# Reading an antibody interface with a peptidase S26 domain

A tryptophan lies on a strand of the target, a peptidase S26 domain-containing protein from Chloroflexota, and the starting antibody Fv gathers hydrophobic side chains around it. Nothing here was measured in an experiment: all structures and binding effects are computed predictions.

Target sequence: MLRLLKVRGRSLHPDFQDGDYVLTAKTPFPSGKIKAGDVIVFRQPVHGFLIKRVSRVLDAGQAFEVRGTQVDSTDSRNFGPVPLSRVSGKVIWHIRQK

Starting Fv: VH: QVQLVQSGAEVKKPGSSVKVSCKASGGTLRFDVVNWVRQAPGQGLEWMGGILFIIGIANYAQKFQGRVTITADKSTSTAYMELSSLRSEDTAVYYCARTDIWKGDDRPGMDVWGQGTTVTVSS VL: QSVLTQPPSASGTPGQRVTISCSGSSSKFAGRPINWYQQLPGTAPKLLIYDNNKRPSGVPDRFSGSKSGTSASLAISGLQSEDEADYYCAASERYGFDTVFGGGIKLTVL

The two are predicted to dock like this:
């Protein structure tokens, strides 16, 4: 399933900027497995939906360590690995706002 | 198996526009990005932008923002690149090249290229 | 400018191993897959290496790629006269934007 989502915030600034759009594909999907370097959208308790880059694949693809680009990014350094069950989708296309 | 066939060479005057076509044969374009890459005589490769066929939305290199329009016709599996306000430095070979994003296990490159379209801008 | 840097030329003799380099100047280069393209005189470019070190079908195994940090290398072993071409590195997001080519390197086989 494909979804077009608007990026909000600075978690992957400057590569993905506030107001950009991303096209996401859900697992299992034609874009294949999630790897290090991929960008994912996932649910987090309290924080809601977040967009972060996968720094490491854990548990044979069942969990992911994620990072933002900012020093104060709220990511796996704060909440630990993201289980696959909370992954909403993998980014497959990025549309820059001008 | 997919092949990209481009429209023929063009000679244009400064200030005019050119529209180059890139038609896929031997398959369809869906989860494919068609990239446009140009090469001035004796120079290197320069990415201009690309369009993802399934959504019909293009990204552009900053240098070309405002002068280039990239479009797709899904019914004919054809991409178009239009460059406006032509100058002599726009004289180049213009290539289209396909990236297949369907195979997301690997990070793909531009694995199918058109033959190129020579655009000459002269008075 | 976030530009990929390549030396302008290189040379080798038949049978030798040559290594062609490509480097980036910023953290934006790091984490992006590197592709290599071969352009024979008068022809369209051809994908030679993708995703840092993978060969498409039909590319001989004497071509190999590697990436470490902000630097990438293309190695050509058993150099042949038909390897005389221009070689470009490129950094691309899988997502189809920010494709940046290196300046290209002319390889001469003597």

Numbering is sequential along each chain. Binder residues are marked VH or VL, and unmarked residues, such as that tryptophan, W93, belong to the target. Each step alters the template, meaning the best design so far, and is compared with it.

## Step 1

What does VH F31Y+G50D do to the starting design?

Prediction: Binding is expected to stay about the same, so the template stands. In CDR-H1, VH F31 rests against L2, which tyrosine only grazes. VH D50 lies closer against W93 than glycine does, without a net benefit from the pair.

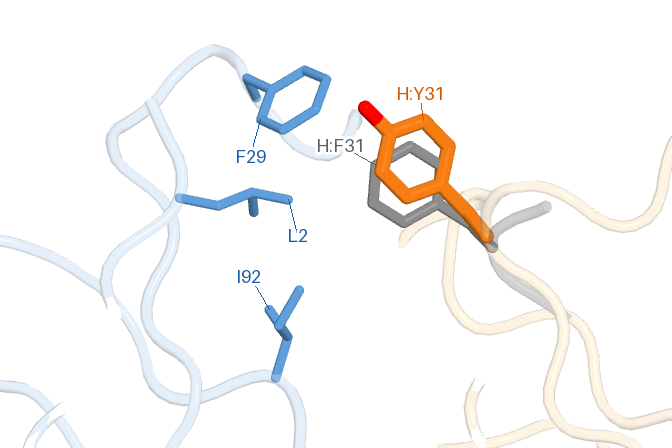
VH F31Y beside L2, F29 and I92, with the old side chain gray, the new one orange and target residues blue. Only one of the repeated predictions is pictured each time, with dashes for its possible hydrogen bonds; the description keeps to bonds found in a majority of the models.

## Step 2

How does VH G50I + VL R94Q+Y95K fare?

Prediction: This combination is predicted to impair binding severely and is dropped. In the template's CDR-L3, VL R94 forms a salt bridge with D38, while VL Y95 nestles among F16, V39, V91, I92 and W93. The variant has no reliable modelled placement. A charged lysine plausibly suits that hydrophobic patch poorly, although the other substitutions may contribute.

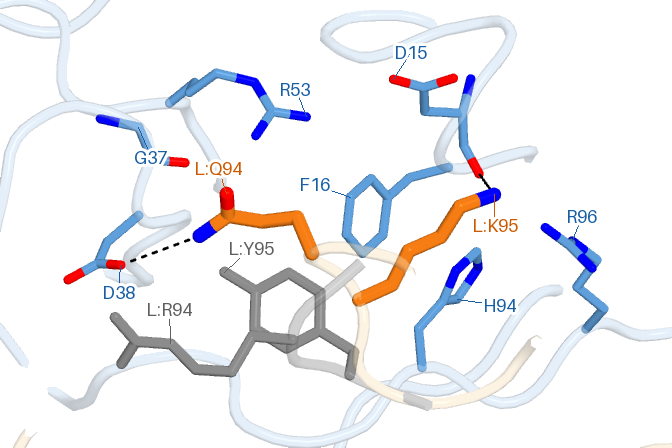
VL R94Q+Y95K with F16, D38, R53 and H94.

## Step 3

What follows from VH R107S + VL D51N?

Prediction: Modelled binding is essentially unchanged, and neither substitution is kept. Serine removes the positive charge of VH R107 from beside K35 but finds no lasting partner. VL position 51 has none before or after. VH F31 gains contact with I92. The apparent charge repulsion seems to cost little.

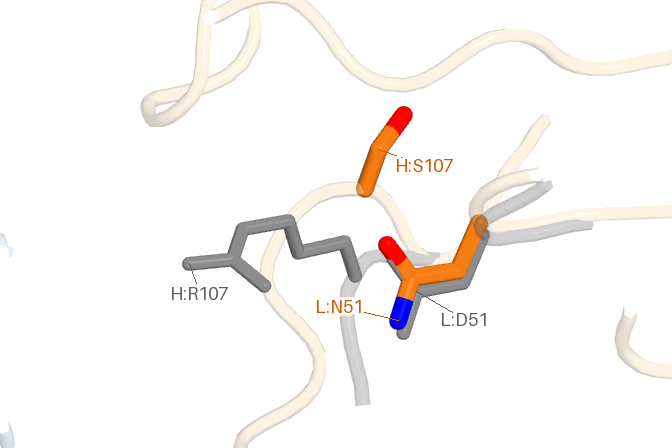
VH R107S + VL D51N, with the old binder laid onto the new pose and no target residue near enough to draw.

## Step 4

What is the effect of VH I57L + VL Y95L+G96S?

Prediction: Together they are predicted to improve binding, giving a new template. VH L57 keeps the contact with I95. VL L95 loses tyrosine's contact with W93 and its hydrogen bond to the V39 backbone, but still covers F16, V39, V91 and I92 and gains a backbone-to-backbone hydrogen bond with H94. VL S96 also meets H94, whereas glycine merely brushes W93. Closer pairing with this strand may explain the gain, though no substitution is isolated.

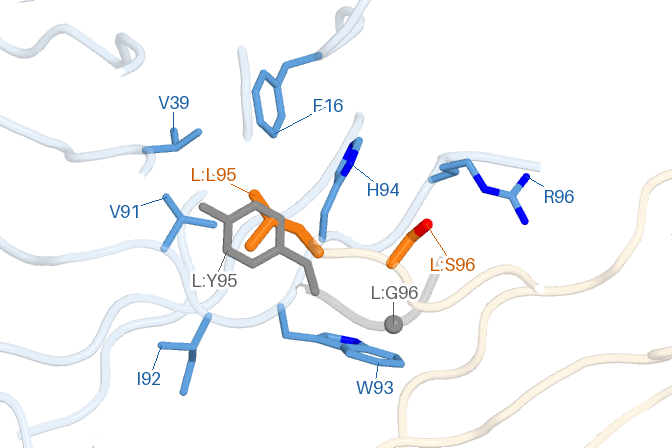
VL Y95L+G96S among F16, V39, V91, I92, W93 and H94.

## Step 5

How does VH W102I + VL L95Y compare?

Prediction: Binding should remain similar, and the template is retained. In CDR-H3, VH W102 touches L2, A25, P30 and I92, while the smaller isoleucine touches P30, S31 and I92. VL Y95 recovers its hydrogen bond to V39 and keeps the one to H94, and VH N59 gains contact with R96. These gains and losses may cancel, or each may be small.

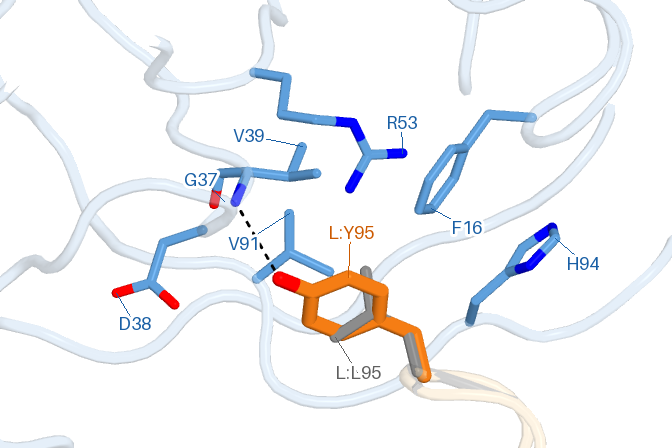
VL L95Y beside F16, V39, V91 and H94.

## Step 6

What happens with VH L52I + VL L95V+D98L?

Prediction: The set is predicted to impair binding greatly and is discarded. VH I52 still meets W93. VL V95 keeps the H94 backbone bond and touches W93 and H94, but no longer reaches V39. VL L98 lies against R96 without aspartate's salt bridge, although VL E93 forms one instead. The shorter reach of valine or the lost charge could matter, but the contacts do not fully explain so large a drop.

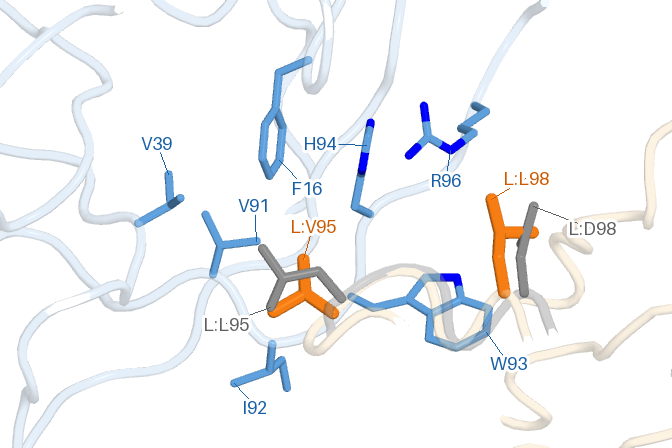
VL L95V+D98L with F16, V39, W93, H94 and R96.

## Step 7

Where does VH L57V + VL L95Y lead?

Prediction: Computed binding holds level, so the template stays. VH V57 touches I95 as leucine does. VL Y95 again hydrogen-bonds to the V39 backbone and also leans on H94, while VL R94 gains a hydrogen bond to the G37 backbone. Added hydrogen bonds alone do not guarantee a better design.

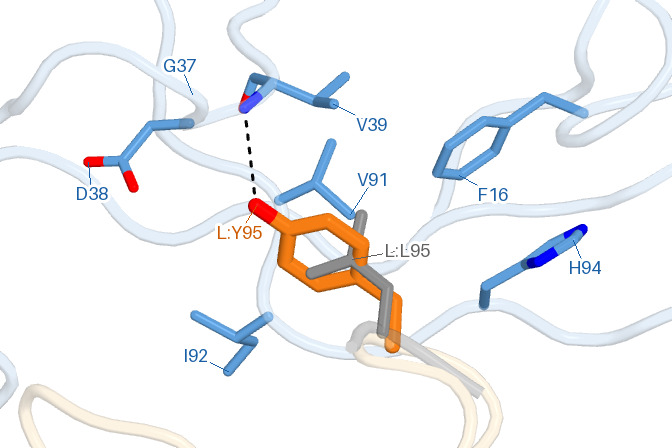
VL L95Y near F16, G37, V39 and H94.

## Step 8

What comes of VH L57F + VL F97Y?

Prediction: No appreciable change in binding is predicted, and the pair is set aside. The larger VH F57 reaches L4 as well as I95, and VH F31 picks up I92. Either aromatic ring at VL position 97 sits against W93. The extra hydrophobic contact brings no evident advantage.

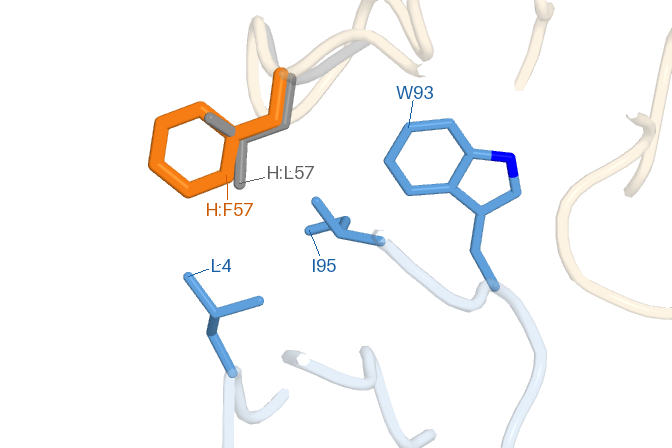
VH L57F beside L4, W93 and I95.

## Step 9

What does VH L57T + VL L95Y do?

Prediction: This pair is predicted to improve binding, and the variant becomes the template. VH T57 retains contact with I95 and adds a hydrogen bond to W93. VL Y95 regains its bond to the V39 backbone, VH F31 meets I92, and VL S96 meets R96.

The design in step 7 differs only in having valine at VH position 57. Threonine has nearly the same shape, with a hydroxyl replacing a methyl, so its bond to W93 is the likely source of the advantage.

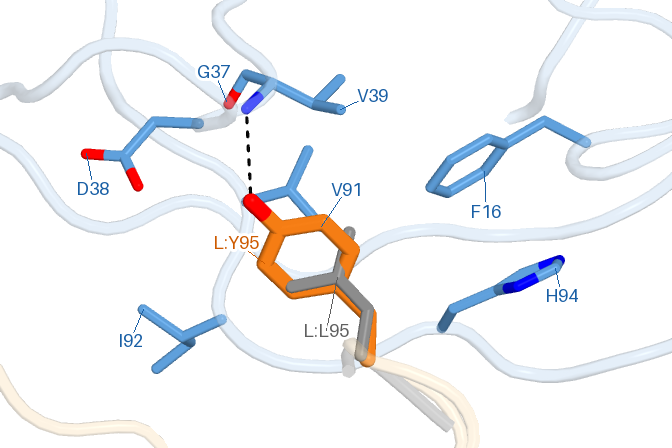
VL L95Y with F16, V39, V91, I92 and H94.

## Step 10

How does the template respond to VH T57I+G104F?

Prediction: These substitutions are predicted to impair binding and are not kept. VH I57 touches I95 but cannot hydrogen-bond to W93 through its side chain. VH F104 lies against K90 and I92, whereas glycine skims P30, S31 and G32. VH D105 gains a salt bridge with K90, and VL S96 loses R96. Losing the threonine hydroxyl is a plausible cause, though the phenylalanine may share responsibility.

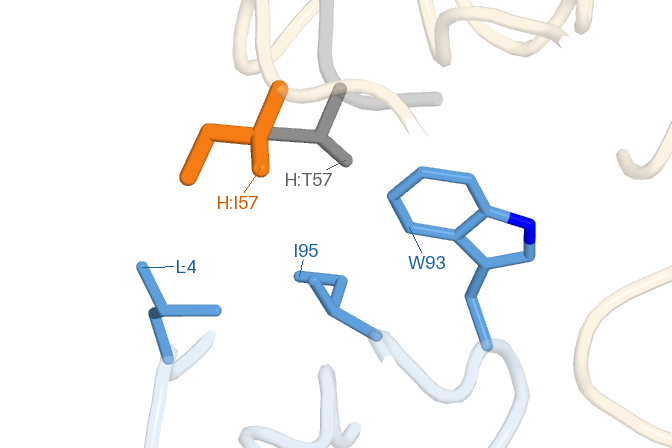
VH T57I next to L4, W93 and I95.

## Step 11

What results from VH L52V + VL Y95D?

Prediction: The pair is predicted to impair binding sharply, leaving the template in place. No dependable arrangement of the complex emerges, so the new contacts are unknown. Aspartate would put a charge where VL Y95 covers hydrophobic residues, echoing the lysine of step 2. Valine also shortens VH L52, a neighbour of W93.

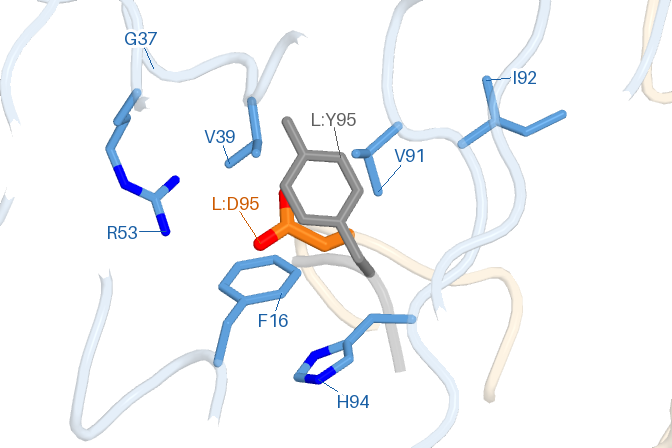
VL Y95D amid F16, V39, V91, I92 and H94.

## Step 12

How does VH W102L+G104D fare?

Prediction: The two are predicted to improve binding, and both enter the template. VH L102 gives up tryptophan's contact with F29 and backbone hydrogen bond with S31, settling against P30, S31 and I92. VH D104 only brushes K35, and VH I54 gains contact with L2. Leucine may fit this surface better, and aspartate may feel some attraction to the lysine, but no salt bridge appears and their contributions cannot be separated.

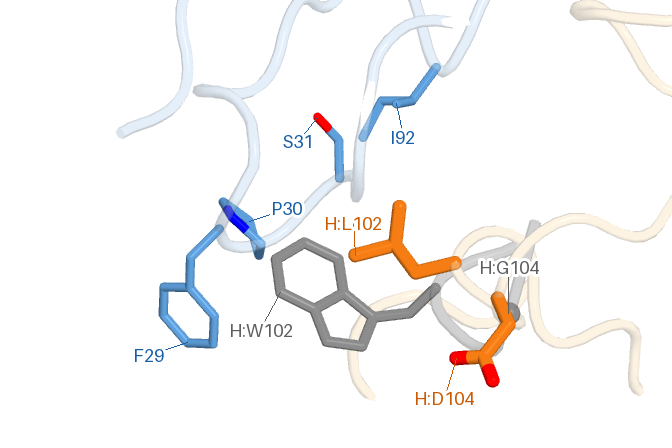
VH W102L+G104D with F29, P30, S31 and I92.

## Step 13

What is the effect of VH G50V + VL R94Y+S96L?

Prediction: This set is predicted to impair binding heavily and is dropped. In the template, VL R94 bonds to the G37 backbone and pairs with D38, despite lying near the positive R53, while VL S96 sits against H94. The variant cannot be placed with confidence. Losing the arginine's bonds may be costly, as may added bulk at VH position 50 or VL position 96.

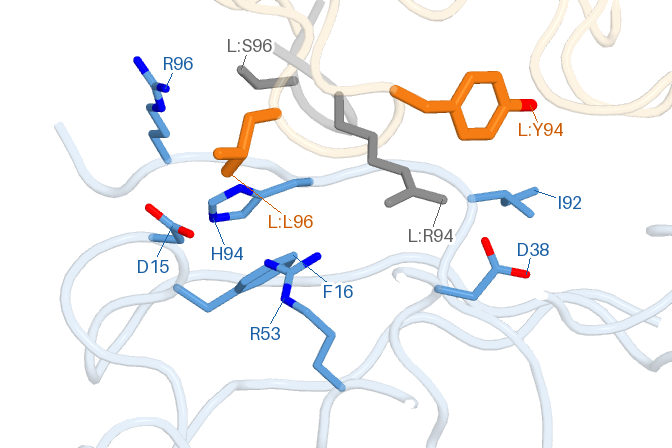
VL R94Y+S96L near D38, R53, H94 and R96.

## Step 14

What follows from VH F31I + VL Y95M?

Prediction: Together they are predicted to impair binding markedly, so the template stands. VH I31 scarcely reaches L2 and I92, both covered by phenylalanine. VL M95 keeps the hydrophobic patch and the H94 backbone bond but loses the bond to V39. VH I54 leaves L2 and VL R94 leaves G37 and R53, while VH D106 gains a salt bridge with K35. Leucine also lacks the V39 bond and is tolerated in step 4, so that loss alone is an unlikely explanation. The missing VH F31 ring may matter too.

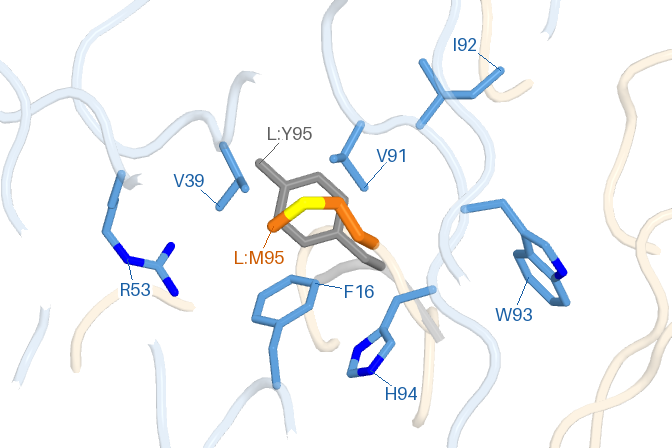
VL Y95M among F16, V39, V91, I92 and H94.

## Step 15

What happens with VH L52V+R107Y + VL Y95M?

Prediction: The combination is predicted to impair binding severely and is discarded. Its position on the target is too uncertain to assign contacts. VH R107 has no stable partner in the template, which points tentatively to the changes at VH L52, beside W93, and VL Y95. Both of those substitutions appear in earlier steep declines, but never alone.

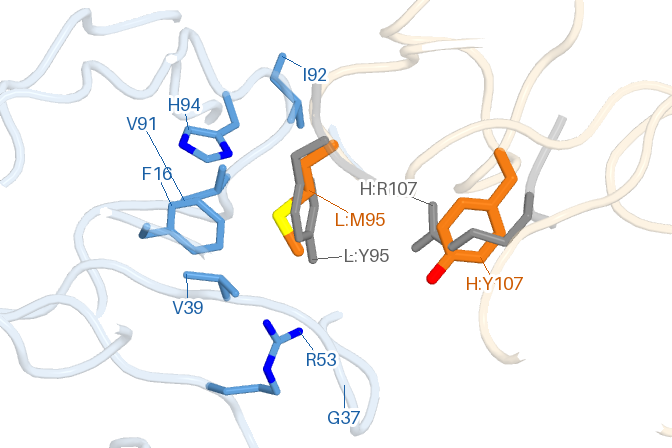
VH R107Y + VL Y95M with F16, V39, V91 and H94.

## Step 16

Where does VH L52Y + VL R94N+S96Y lead?

Prediction: These changes are predicted to impair binding greatly and are not carried forward. The Fv docks differently. VH Y52 leaves W93 for N78, F79, G80 and P81, hydrogen-bonding to the N78 backbone. VL N94 loses the links to G37 and D38, and VL Y96 bonds to R86 instead of touching H94. The larger rings may not fit the original arrangement.

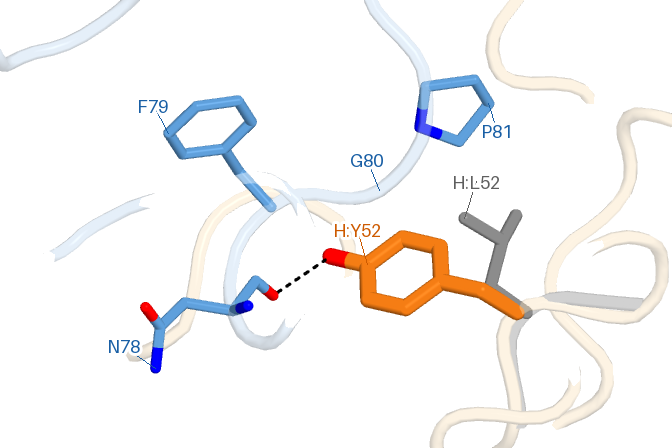
VH L52Y beside N78, F79, G80 and P81, with the old binder laid onto the new pose.

## Step 17

How does VH T57A + VL D98E compare?

Prediction: The pair is predicted to impair binding, and the template is retained. VH A57 still touches I95 but loses the hydrogen bond to W93. Either acid at VL position 98 only grazes R96, and VL K28 now brings a like charge near that arginine. The missing hydroxyl fits steps 9 and 10, though repulsion may contribute.

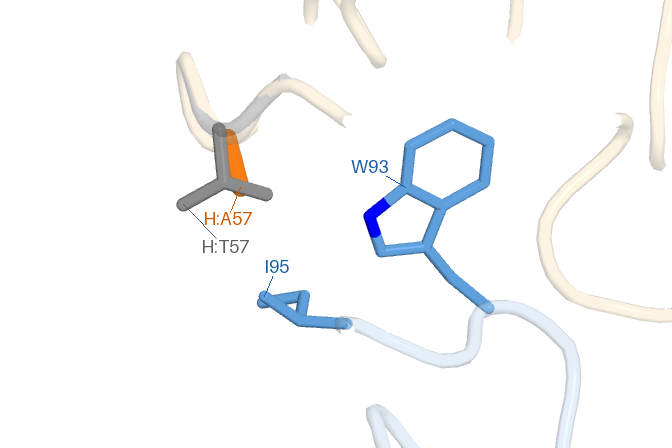
VH T57A beside W93 and I95.

## The resulting design and what the target wants

The best design is the one from step 12, carrying VH I57T+W102L+G104D + VL G96S. Relative to the start, this set is predicted to improve binding greatly, and the interface is modelled with confidence.

Final Fv: VH: QVQLVQSGAEVKKPGSSVKVSCKASGGTLRFDVVNWVRQAPGQGLEWMGGILFIIGTANYAQKFQGRVTITADKSTSTAYMELSSLRSEDTAVYYCARTDILKDDDRPGMDVWGQGTTVTVSS VL: QSVLTQPPSASGTPGQRVTISCSGSSSKFAGRPINWYQQLPGTAPKLLIYDNNKRPSGVPDRFSGSKSGTSASLAISGLQSEDEADYYCAASERYSFDTVFGGGIKLTVL

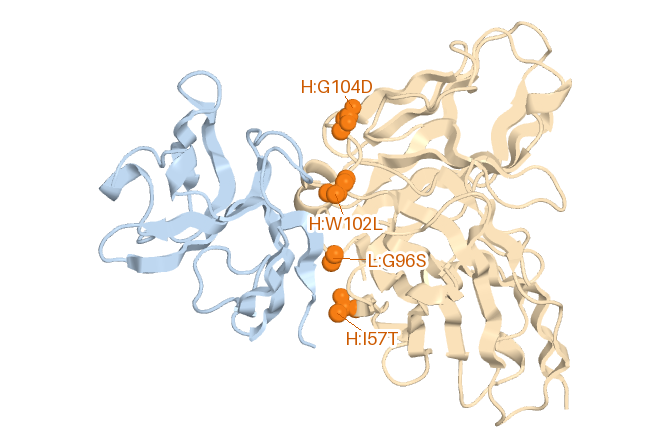
The whole final complex, with the target pale blue, the binder pale orange and side chains that differ from the start as orange spheres.

The predictions favor a binder that covers the strand from V91 to I95 with hydrophobic side chains and well-placed hydrogen bonds. VH V33, VH L52 and VL F97 surround W93, while VH N59 bonds to the backbone of H94 and R96. The clearest single preference is threonine at VH position 57, which touches I95 and hydrogen-bonds to W93.

At VL position 95, the favored designs have tyrosine or leucine against F16, V39, V91 and I92, with the backbone paired to H94. On either side, they keep VL R94 for D38 and a small VL S96 against H94. The best design also holds an aromatic VH F31 against L2 and I92, and an aliphatic VH L102 near P30, supported only in combination with VH D104.

The predictions argue against charge at VL position 95, bulk at VL position 96, and replacing VL R94 or VH L52. Designs with valine or methionine at VL position 95 also fare poorly. All of these warnings come from combined substitutions, so they mark risks without assigning the cost to any one residue.